# Mutations in an antibody Fv modelled against a RidA family protein

The target was a RidA family protein from Actinomycetes, possibly a single domain of the full protein. Its site consisted mostly of loops, mixing hydrophobic side chains and glycines with several acidic residues.

Target sequence: MTLPFSTYRRAGNLVFLSGDVGFDKNGELVAGGLAAETTQTLANIDTKLQDLGLGLADVVSLTCYVTDITDKATMDGAYLEAFQGLPLPTRTTIEVSALPAGLSLEITAVAFDTGR

Starting Fv: VH: EVQLVESGPALVKPTQTLTLTCSFSGFSLDTDELIVSWIRQPPGKALEWLALILYLRGKNYITYSSSLKTRLTISKDTSKSQVVLTMTNMDPVDTATYYCARLIIGGSSNDRGFGLWGRGTLVTVSS VL: QPVLTQPPSASGTPGQRVTISCSGSSSNIGKMGVSWYQQVPGTAPKLLIYGNKKHHSGVPDRFSGSKSATSASLAISGLQSEDEADYYCAASDKGNPLLWVFGGGTKLTVL

Co-folded model of the target and the binder:
């Protein structure tokens, strides 16, 4: 069954990715709460980018959706670890009333492809 | 009308593998964000959550009870409108009524509950 | 020890208010919404309350839910003989919205 949306779209040198969540390669939500989910979500984004010849270093903007903003410091810790040694993107973090399937975190990314 | 109906053997011998089927009518199993769960209840005892399967953005995702994870497999067959639970190495203590249920999700992250239940199917594990 | 602890029984007379508690922890009730179920013997459970206090379709207003810190309560006002049943709380656990636990259940007797 085809998805009702694209995994990514290019517009010039910009690459827009659909949102990602903290499921591992086995299809399980990672244990360890929001910190682990942040790490896994960013790893999933990186994997999608690597299929395009890109990586987290190429991410120029992130939007982070959480269902509990009081937990933001936990997300921030994992986020900074994932970007250690890399240029930091712009970032907005928003509390939403719900995410798909009752999940706690979703992150969307925009990357810039200098090699196009 | 949306309905869930459990089916499977009423009697299982110790060490055998139990296979239960939850049949759906009134909606597609490829409905985005659909969550279906298995829950059991030994006679006279409490409800125990076993497993769930989530359909999200074209993929199935699975969560199991931590204590029973090594014995459980949940899967989905959309062409037959069925969710299947397999439980290995059955023991008399696994005698229970087994329910399938659909999780409902409301407008906020805390608005979740099992809103639609099948009638249940009793599975007896003989000694 | 069950992850969510309920008293094993409760009782009341018609017209009284009865409360049923559900004690958990910061990894479940402290972070997650609580749902409550009624089970008449010999039948499947039915959802009463979700999101701590929201009524499922068709549930009378005399059922109400509340949550404080890591505990939740189901209150039944104007108790009726038909309310005699088993009552269960449930929540997600370990900070995982897809991992569920039920309380041990409370048998409510209407005297």
């Amino acid at each position: 069954m085809t998805l009702p949306f694209s995994t990514y779209r290019r517009a010039g040198n910009l690459v827009f990715l659909s949102g990602d969540v903290g499921f591992d390669k086995n299809g399980e939500l990672v244990a360890g709460g929001l910190a682990a989910e942040t790490t896994q979500t960013l790893a999933n984004i990186d994997t999608k980018l690597q299929d395009l010849g890109l990586g987290l270093a190429d991410v120029v903007s992130l939007t982070c959706y959480v269902t509990d903003i009081t937990d933001k410091a936990t997300m921030d810790g994992a986020y900074l670890e994932a970007f250690q040694g890399l240029p930091l993107p712009t970032r907005t973090t928003i509390e939403v009333s719900a995410l798909p399937a009752g999940l706690s975190l979703e992150i969307t990314a925009v990357a810039f492809d200098t090699g196009r | 009308e949306v309905q869930l109906v459990e089916s499977g053997p009423a009697l299982v011998k110790p060490t055998q593998t139990l296979t239960l089927t939850c049949s759906f009518s009134g909606f597609s199993l490829d409905t985005d964000e659909l969550i279906v769960s298995w829950i059991r209840q030994p006679p006279g005892k409490a409800l125990e959550w076993l497993a769930l399967i989530l359909y999200l953005r074209g993929k199935n995702y699975i969560t199991y009870s931590s204590s029973l994870k090594t014995r459980l497999t949940i899967s989905k067959d959309t062409s037959k409108s069925q969710v299947v639970l397999t439980m290995t190495n059955m023991d008399p203590v696994d005698t229970a009524t087994y329910y399938c249920a659909r999780l409902i999700i409301g407008g906020s992250s805390n608005d979740r509950g099992f809103g639609l239940w099948g009638r249940g199917t009793l599975v007896t594990v003989s000694s | 020890q069950p992850v969510l602890t309920q008293p094993p029984s409760a009782s009341g007379t018609p017209g009284q208010r009865v409360t049923i508690s559900c004690s958990g922890s910061s990894s479940n009730i402290g972070k997650m919404g609580v749902s409550w179920y009624q089970q008449v013997p010999g039948t499947a459970p039915k959802l009463l309350i979700y999101g701590n206090k929201k009524h499922h379709s068709g549930v009378p207003d005399r059922f109400s839910g509340s949550k404080s810190a890591t505990s939740a309560s189901l209150a039944i006002s104007g108790l009726q003989s038909e309310d005699e049943a088993d009552y269960y709380c449930a929540a997600s656990d370990k900070g995982n919205p897809l991992l569920w636990v039920f309380g041990g259940g409370t048998k409510l007797t209407v005297l």

All structures and outcomes here were computed, so they reflect predicted interface scores and no measured affinities. Binder residues are marked HC (heavy chain) or LC (light chain), unmarked residues belong to the target, and numbering is sequential along each chain.

In the starting model, the HC lay against Phe23, Gly27 and the loop around Ala101, and formed salt bridges with Glu28 and Glu106. CDR-L3 covered Leu29 and Leu103. Each trial was made from the running best and replaced it only if superior.

## Trial 1. LC Gly95 to Tyr

Mutating LC Gly95 to Tyr in CDR-L3 gave a design inferior by the score. The glycine had only grazed Glu37, whereas the tyrosine rested on Gly33. HC Leu56 and HC Ser109 gained contacts with Pro100 and Ala98, but HC Leu54 left Phe23, a hydrophobic loss that may have outweighed the gains.

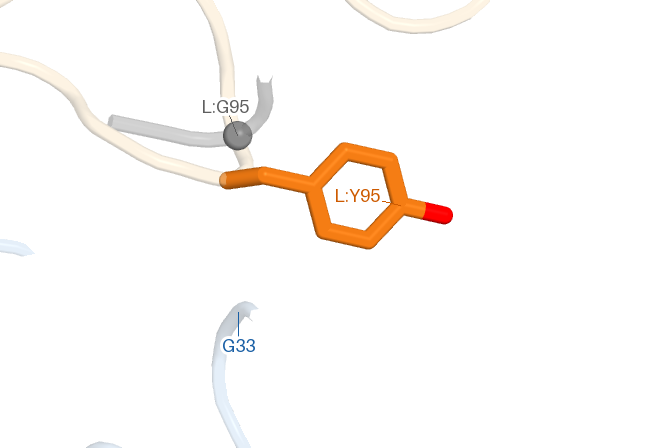
LC Gly95 to Tyr beside Gly33, with the old side chain in gray, the new one in orange and target residues in blue. Throughout, dashed lines are the polar contacts of just the one model drawn; a bond that most other predictions lack is treated as absent in the text.

## Trial 2. LC Asn96 to Glu

With LC Asn96 to Glu, also in CDR-L3, the design was far inferior by the score. The asparagine had sat at the edge of Leu29, and the variant could not be placed reliably on the target. A carboxylate may be poorly suited to this nonpolar spot near Glu28 and Glu37.

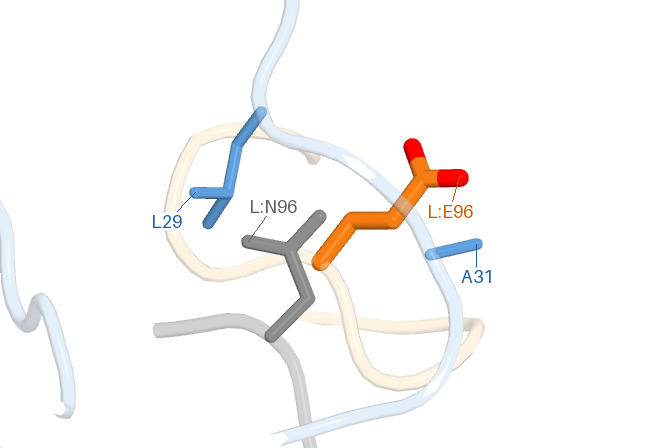
LC Asn96 to Glu, shown with Leu29 and Ala31.

## Trial 3. HC Tyr61 to Gln, HC Ser108 to Leu, LC Pro97 to Asn

HC Tyr61 to Gln, HC Ser108 to Leu and LC Pro97 to Asn together proved far inferior by the score. The original residues had contacted, respectively, Phe23 and Gly27; Ser97; and Leu29, Gly102 and Leu103. No dependable binding mode emerged. Replacing two packing rings with polar amides was a plausible cause, although no mutation was isolated.

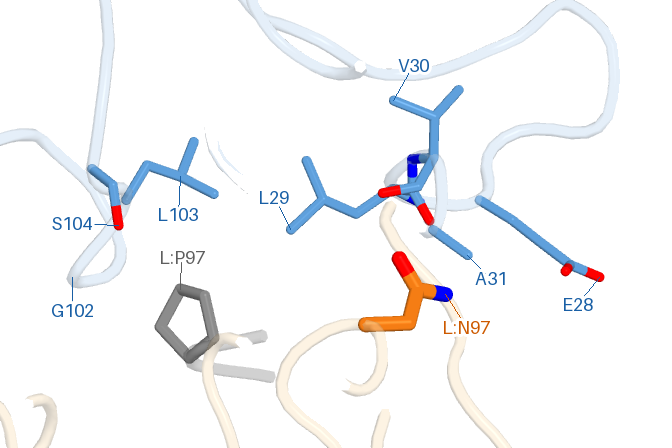
LC Pro97 to Asn, laid onto the earlier design's pose near Leu29, Gly102 and Leu103.

## Trial 4. LC Gly95 to Asp

By the score, LC Gly95 to Asp was inferior to the running best. Like the tyrosine, the aspartate reached Gly33, while HC Leu56 gained Pro100 and HC Leu54 lost Phe23. The shared pattern suggested that, in this background, adding a side chain shifted the interface regardless of its charge.

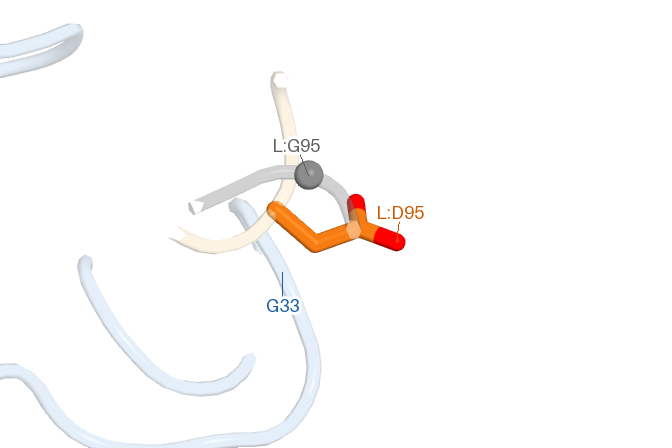
LC Gly95 to Asp next to Gly33.

## Trial 5. HC Arg112 to Lys

HC Arg112 to Lys, in CDR-H3, was superior by the score and became the running best. Both residues were positively charged and only brushed Gly102, and HC Ser109 lost its packing against Thr67. These contacts did not explain the improvement.

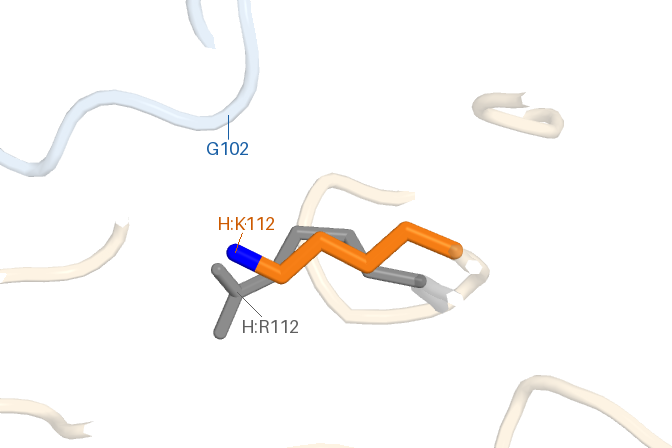
HC Arg112 to Lys near Gly102.

## Trial 6. HC Tyr61 to Leu

Changing HC Tyr61 to Leu in CDR-H2 left the design inferior by the score. Leucine still touched Phe23 and Gly27, and new contacts linked HC Gly107 to Ser97 and LC Leu98 to Ala101. However, HC Glu33 lost both Pro100 and its hydrogen bond to the Ala101 backbone, and HC Leu54 lost Phe23. The broad, flat tyrosine ring may have helped seat the neighbouring loops.

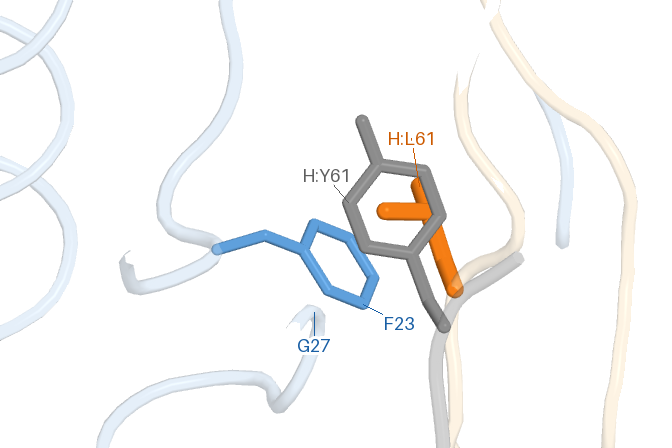
HC Tyr61 to Leu against Phe23 and Gly27.

## Trial 7. LC Asn96 to His

The mutation LC Asn96 to His was superior by the score and was carried forward. Where asparagine had scarcely reached Leu29, histidine hydrogen-bonded to its backbone and packed against both Leu29 and Ala31. LC Gly95 also gained a backbone hydrogen bond with Gly33, and LC Leu98 reached Leu29. A ring able to pack and donate a hydrogen bond appeared to suit this loop of nonpolar side chains and exposed backbone.

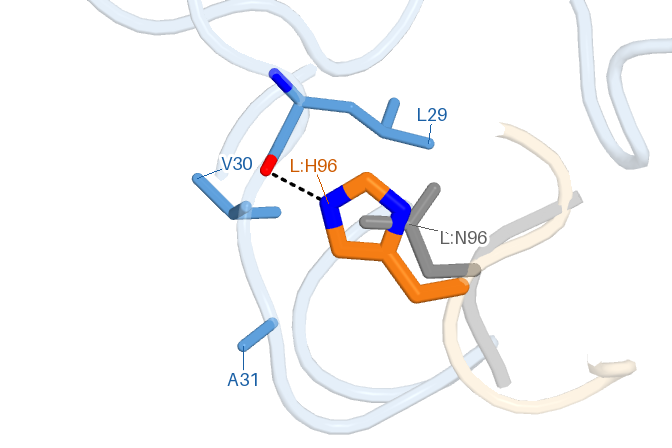
LC Asn96 to His alongside Leu29, Val30 and Ala31.

## Trial 8. HC Leu56 to Ile, HC Ser109 to Asn, LC Gly95 to Thr

Combining HC Leu56 to Ile, HC Ser109 to Asn and LC Gly95 to Thr produced a design far inferior by the score. The isoleucine settled on Pro100, which leucine had only skimmed, and the threonine kept the backbone bond with Gly33. The asparagine retained serine's bonds to Ser97 and Leu99, and added contacts with Thr67, Ala98, Gly102 and Leu103. Yet HC Glu33 again lost Pro100 and Ala101, and HC Leu54 lost Phe23. Local gains may have come at the expense of the wider fit, but no single mutation could be blamed.

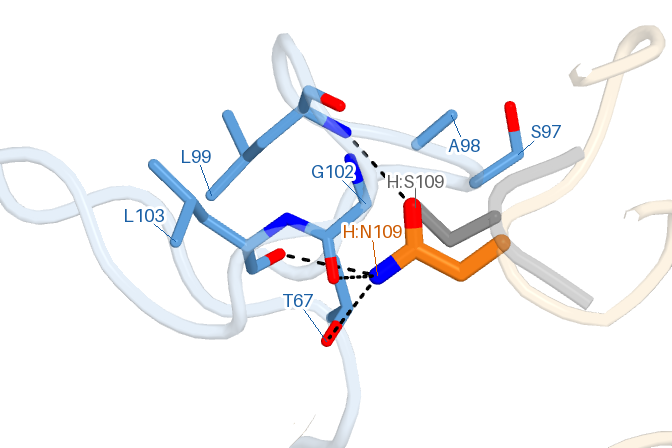
HC Ser109 to Asn among Thr67, Ser97, Leu99, Gly102 and Leu103.

## Trial 9. LC Pro97 to Ile

LC Pro97 to Ile was far inferior by the score. Proline had packed against Leu29 in the running best, and the variant's placement was too uncertain to interpret. Since isoleucine is also hydrophobic, the difficulty may have lain in the shape of CDR-L3 with these particular neighbours.

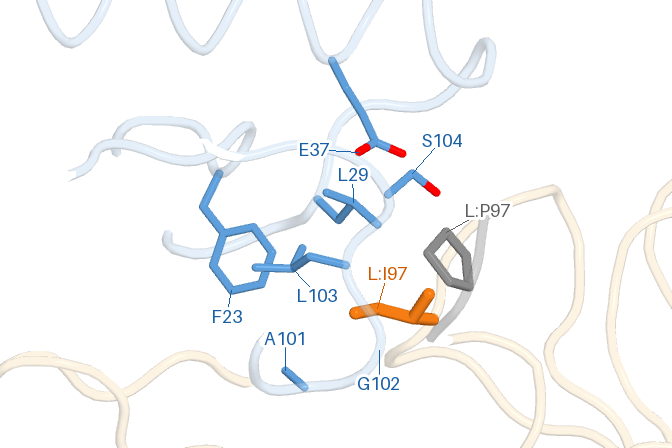
LC Pro97 to Ile, shown with Phe23, Leu29 and Leu103.

## Trial 10. HC Arg57 to Glu

The charge reversal HC Arg57 to Glu, in CDR-H2, came out far inferior by the score. Packing on Phe5 survived, and HC Ser109 regained Thr67, but the salt bridge with Glu106 gave way to two nearby negative charges. Exchanging attraction for repulsion was the likely cause.

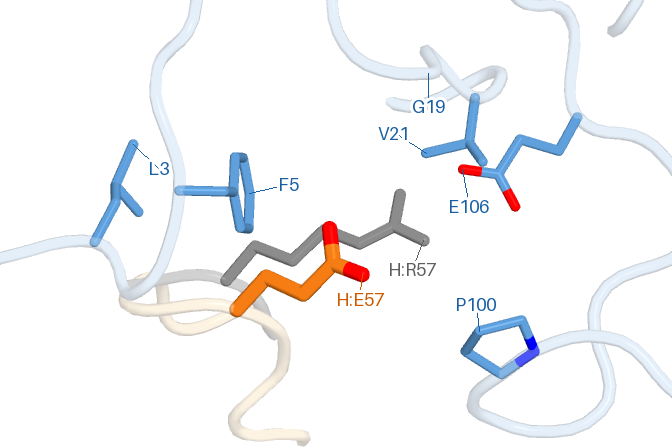
HC Arg57 to Glu near Phe5 and Glu106.

## Trial 11. HC Tyr61 to Glu

HC Tyr61 to Glu yielded a variant far inferior by the score. Glutamate still met Phe23 and Gly27, but HC Glu33 lost its hold on Pro100 and Ala101, and HC Ile35 left Ala101. As with leucine, removing the ring seemed to unsettle the HC, and a negative charge beside Phe23 and Glu28 probably added to the cost.

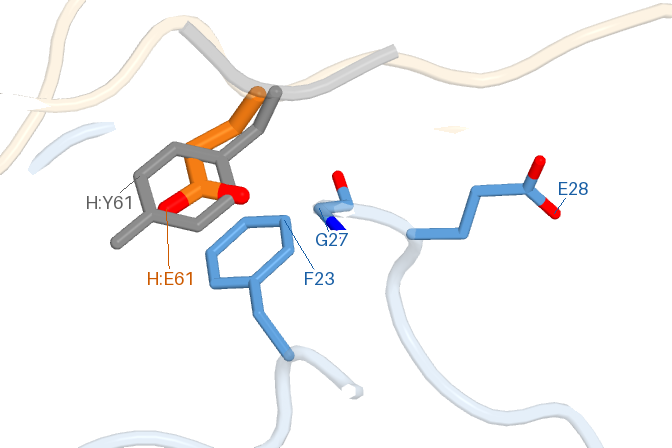
HC Tyr61 to Glu beside Phe23, Gly27 and Glu28.

## Trial 12. LC His96 to Ile

By the score, LC His96 to Ile was far inferior. Isoleucine kept the Ala31 contact but neither packed on Leu29 nor bonded to its backbone, and LC Leu98 also lost Leu29. Hydrophobicity alone appeared insufficient at this position.

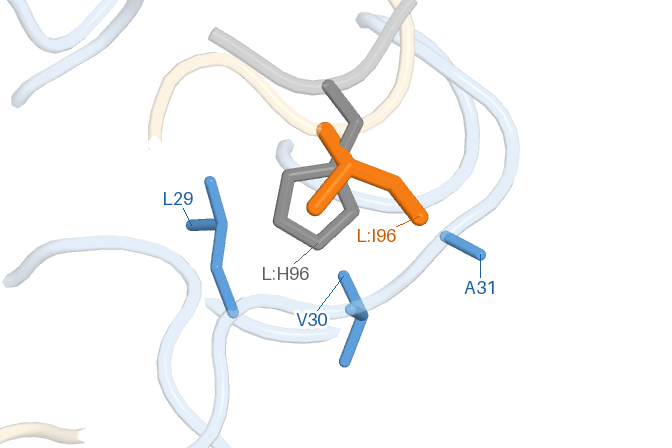
LC His96 to Ile with Leu29, Val30 and Ala31.

## Trial 13. HC Arg57 to Leu, HC Tyr61 to Asn, LC Pro97 to Gly

The set HC Arg57 to Leu, HC Tyr61 to Asn and LC Pro97 to Gly was far inferior by the score. No trustworthy complex was obtained. The mutations removed the charge paired with Glu106 and the rings lying on Phe23 and Leu29, and any of these losses could have contributed.

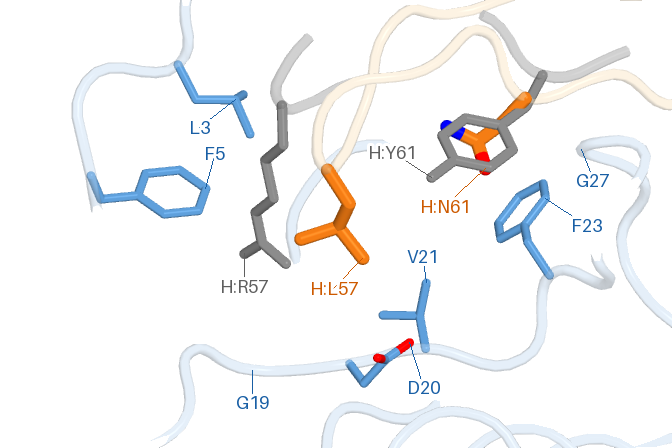
HC Arg57 to Leu and HC Tyr61 to Asn, shown with Phe5, Phe23 and Gly27.

## Trial 14. HC Ser109 to Asn, LC Lys31 to Val, LC His96 to Ile

Introducing HC Ser109 to Asn, LC Lys31 to Val and LC His96 to Ile made the design far inferior by the score. The serine had bonded to Ser97 and Leu99, the CDR-L1 lysine to Asp68, and the histidine to Leu29. The variant's position on the target was unresolved. LC His96 to Ile had been costly alone, so the effects of the other two mutations remained unknown.

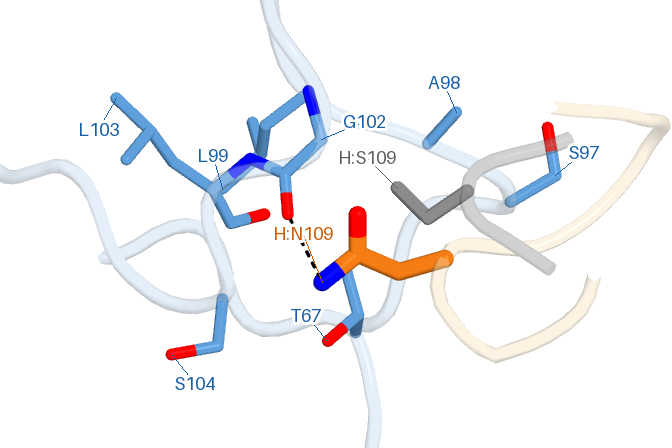
HC Ser109 to Asn near Thr67, Ser97 and Leu99.

## Trial 15. HC Arg57 to His, HC Tyr61 to Phe, HC Ile105 to Tyr

A variant carrying HC Arg57 to His, HC Tyr61 to Phe and HC Ile105 to Tyr was inferior by the score. The new residues preserved packing on Phe5, on Phe23 and Gly27, and on Ala101, respectively. HC Ser109 gained Thr67, while HC Ile35 lost Ala101. The mostly neutral histidine formed no salt bridge with Glu106, a possible explanation consistent with trial 10, though not tested alone.

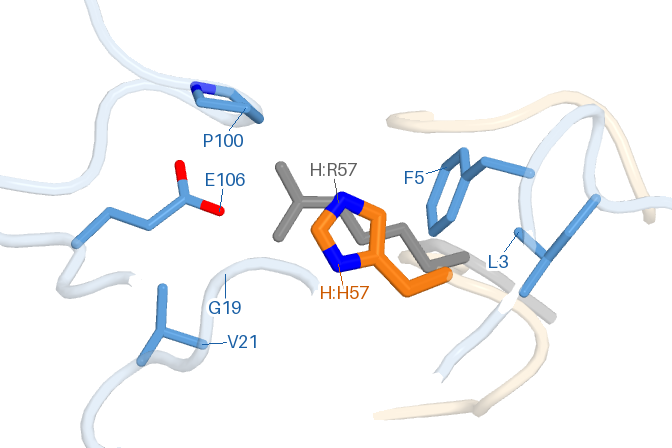
HC Arg57 to His near Phe5 and Glu106.

## Trial 16. LC Gly95 to Tyr, LC Pro97 to Ile, LC Leu98 to Phe

Together, LC Gly95 to Tyr, LC Pro97 to Ile and LC Leu98 to Phe were superior by the score, and all three were retained. The tyrosine kept the backbone bond with Gly33 and added packing and a backbone bond at Gly32. The isoleucine touched Leu103 as well as Leu29, and the phenylalanine took over leucine's contacts with Phe23, Leu29 and Leu103.

HC Glu33 and HC Leu56 gained packing on Ala101, and HC Lys112 bonded to the Gly102 backbone. Contacts were lost between HC Ile35 and Ala101, HC Ile62 and Glu28, and LC Lys94 and Asp68. The tyrosine and isoleucine had each been inferior alone, the former before LC His96 was present. Their effects therefore seemed to depend on context, and no one mutation could be credited.

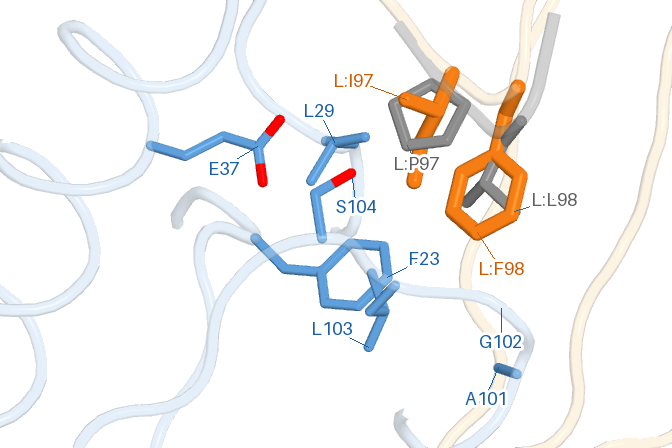
LC Leu98 to Phe and LC Pro97 to Ile against Phe23, Leu29 and Leu103.

## The overall best and what the predictions favored

The design from trial 16 was the overall best, far superior to the start by the score and with a confidently predicted interface. It carried HC Arg112 to Lys, LC Gly95 to Tyr, LC Asn96 to His, LC Pro97 to Ile and LC Leu98 to Phe.

Final Fv: VH: EVQLVESGPALVKPTQTLTLTCSFSGFSLDTDELIVSWIRQPPGKALEWLALILYLRGKNYITYSSSLKTRLTISKDTSKSQVVLTMTNMDPVDTATYYCARLIIGGSSNDKGFGLWGRGTLVTVSS VL: QPVLTQPPSASGTPGQRVTISCSGSSSNIGKMGVSWYQQVPGTAPKLLIYGNKKHHSGVPDRFSGSKSATSASLAISGLQSEDEADYYCAASDKYHIFLWVFGGGTKLTVL

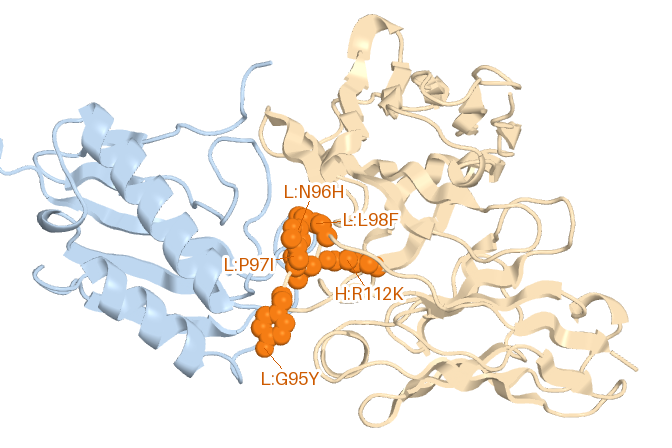
The final complex, with the target in pale blue, the binder in pale orange and side chains differing from the start as orange spheres.

The predictions favored hydrophobic cover over Phe23, Leu29 and Leu103, supplied by HC Leu54, the ring of HC Tyr61, LC Ile97 and LC Phe98. They also favored hydrogen bonds to exposed loop backbone, from LC His96 at Leu29, LC Tyr95 at Gly32 and Gly33, and HC Glu33, HC Ser109 and HC Lys112 along Ser97 to Leu103. Positive side chains met the acidic residues: HC Arg57 paired with Glu106, HC Lys69 with Glu28, LC Lys31 with Asp68 and LC Lys94 with Asp71. Of these pairs, only the first was probed by a single mutation.

The predictions disfavored acidic residues at HC 57, HC 61, LC 95 and LC 96, loss of the ring at HC 61, and a purely aliphatic residue at LC 96. They also weighed against gaining local contacts while loosening the HC from Phe23 and Ala101. In CDR-L3, larger side chains at LC 95, 97 and 98 were favored only when introduced together, with LC His96 already in place.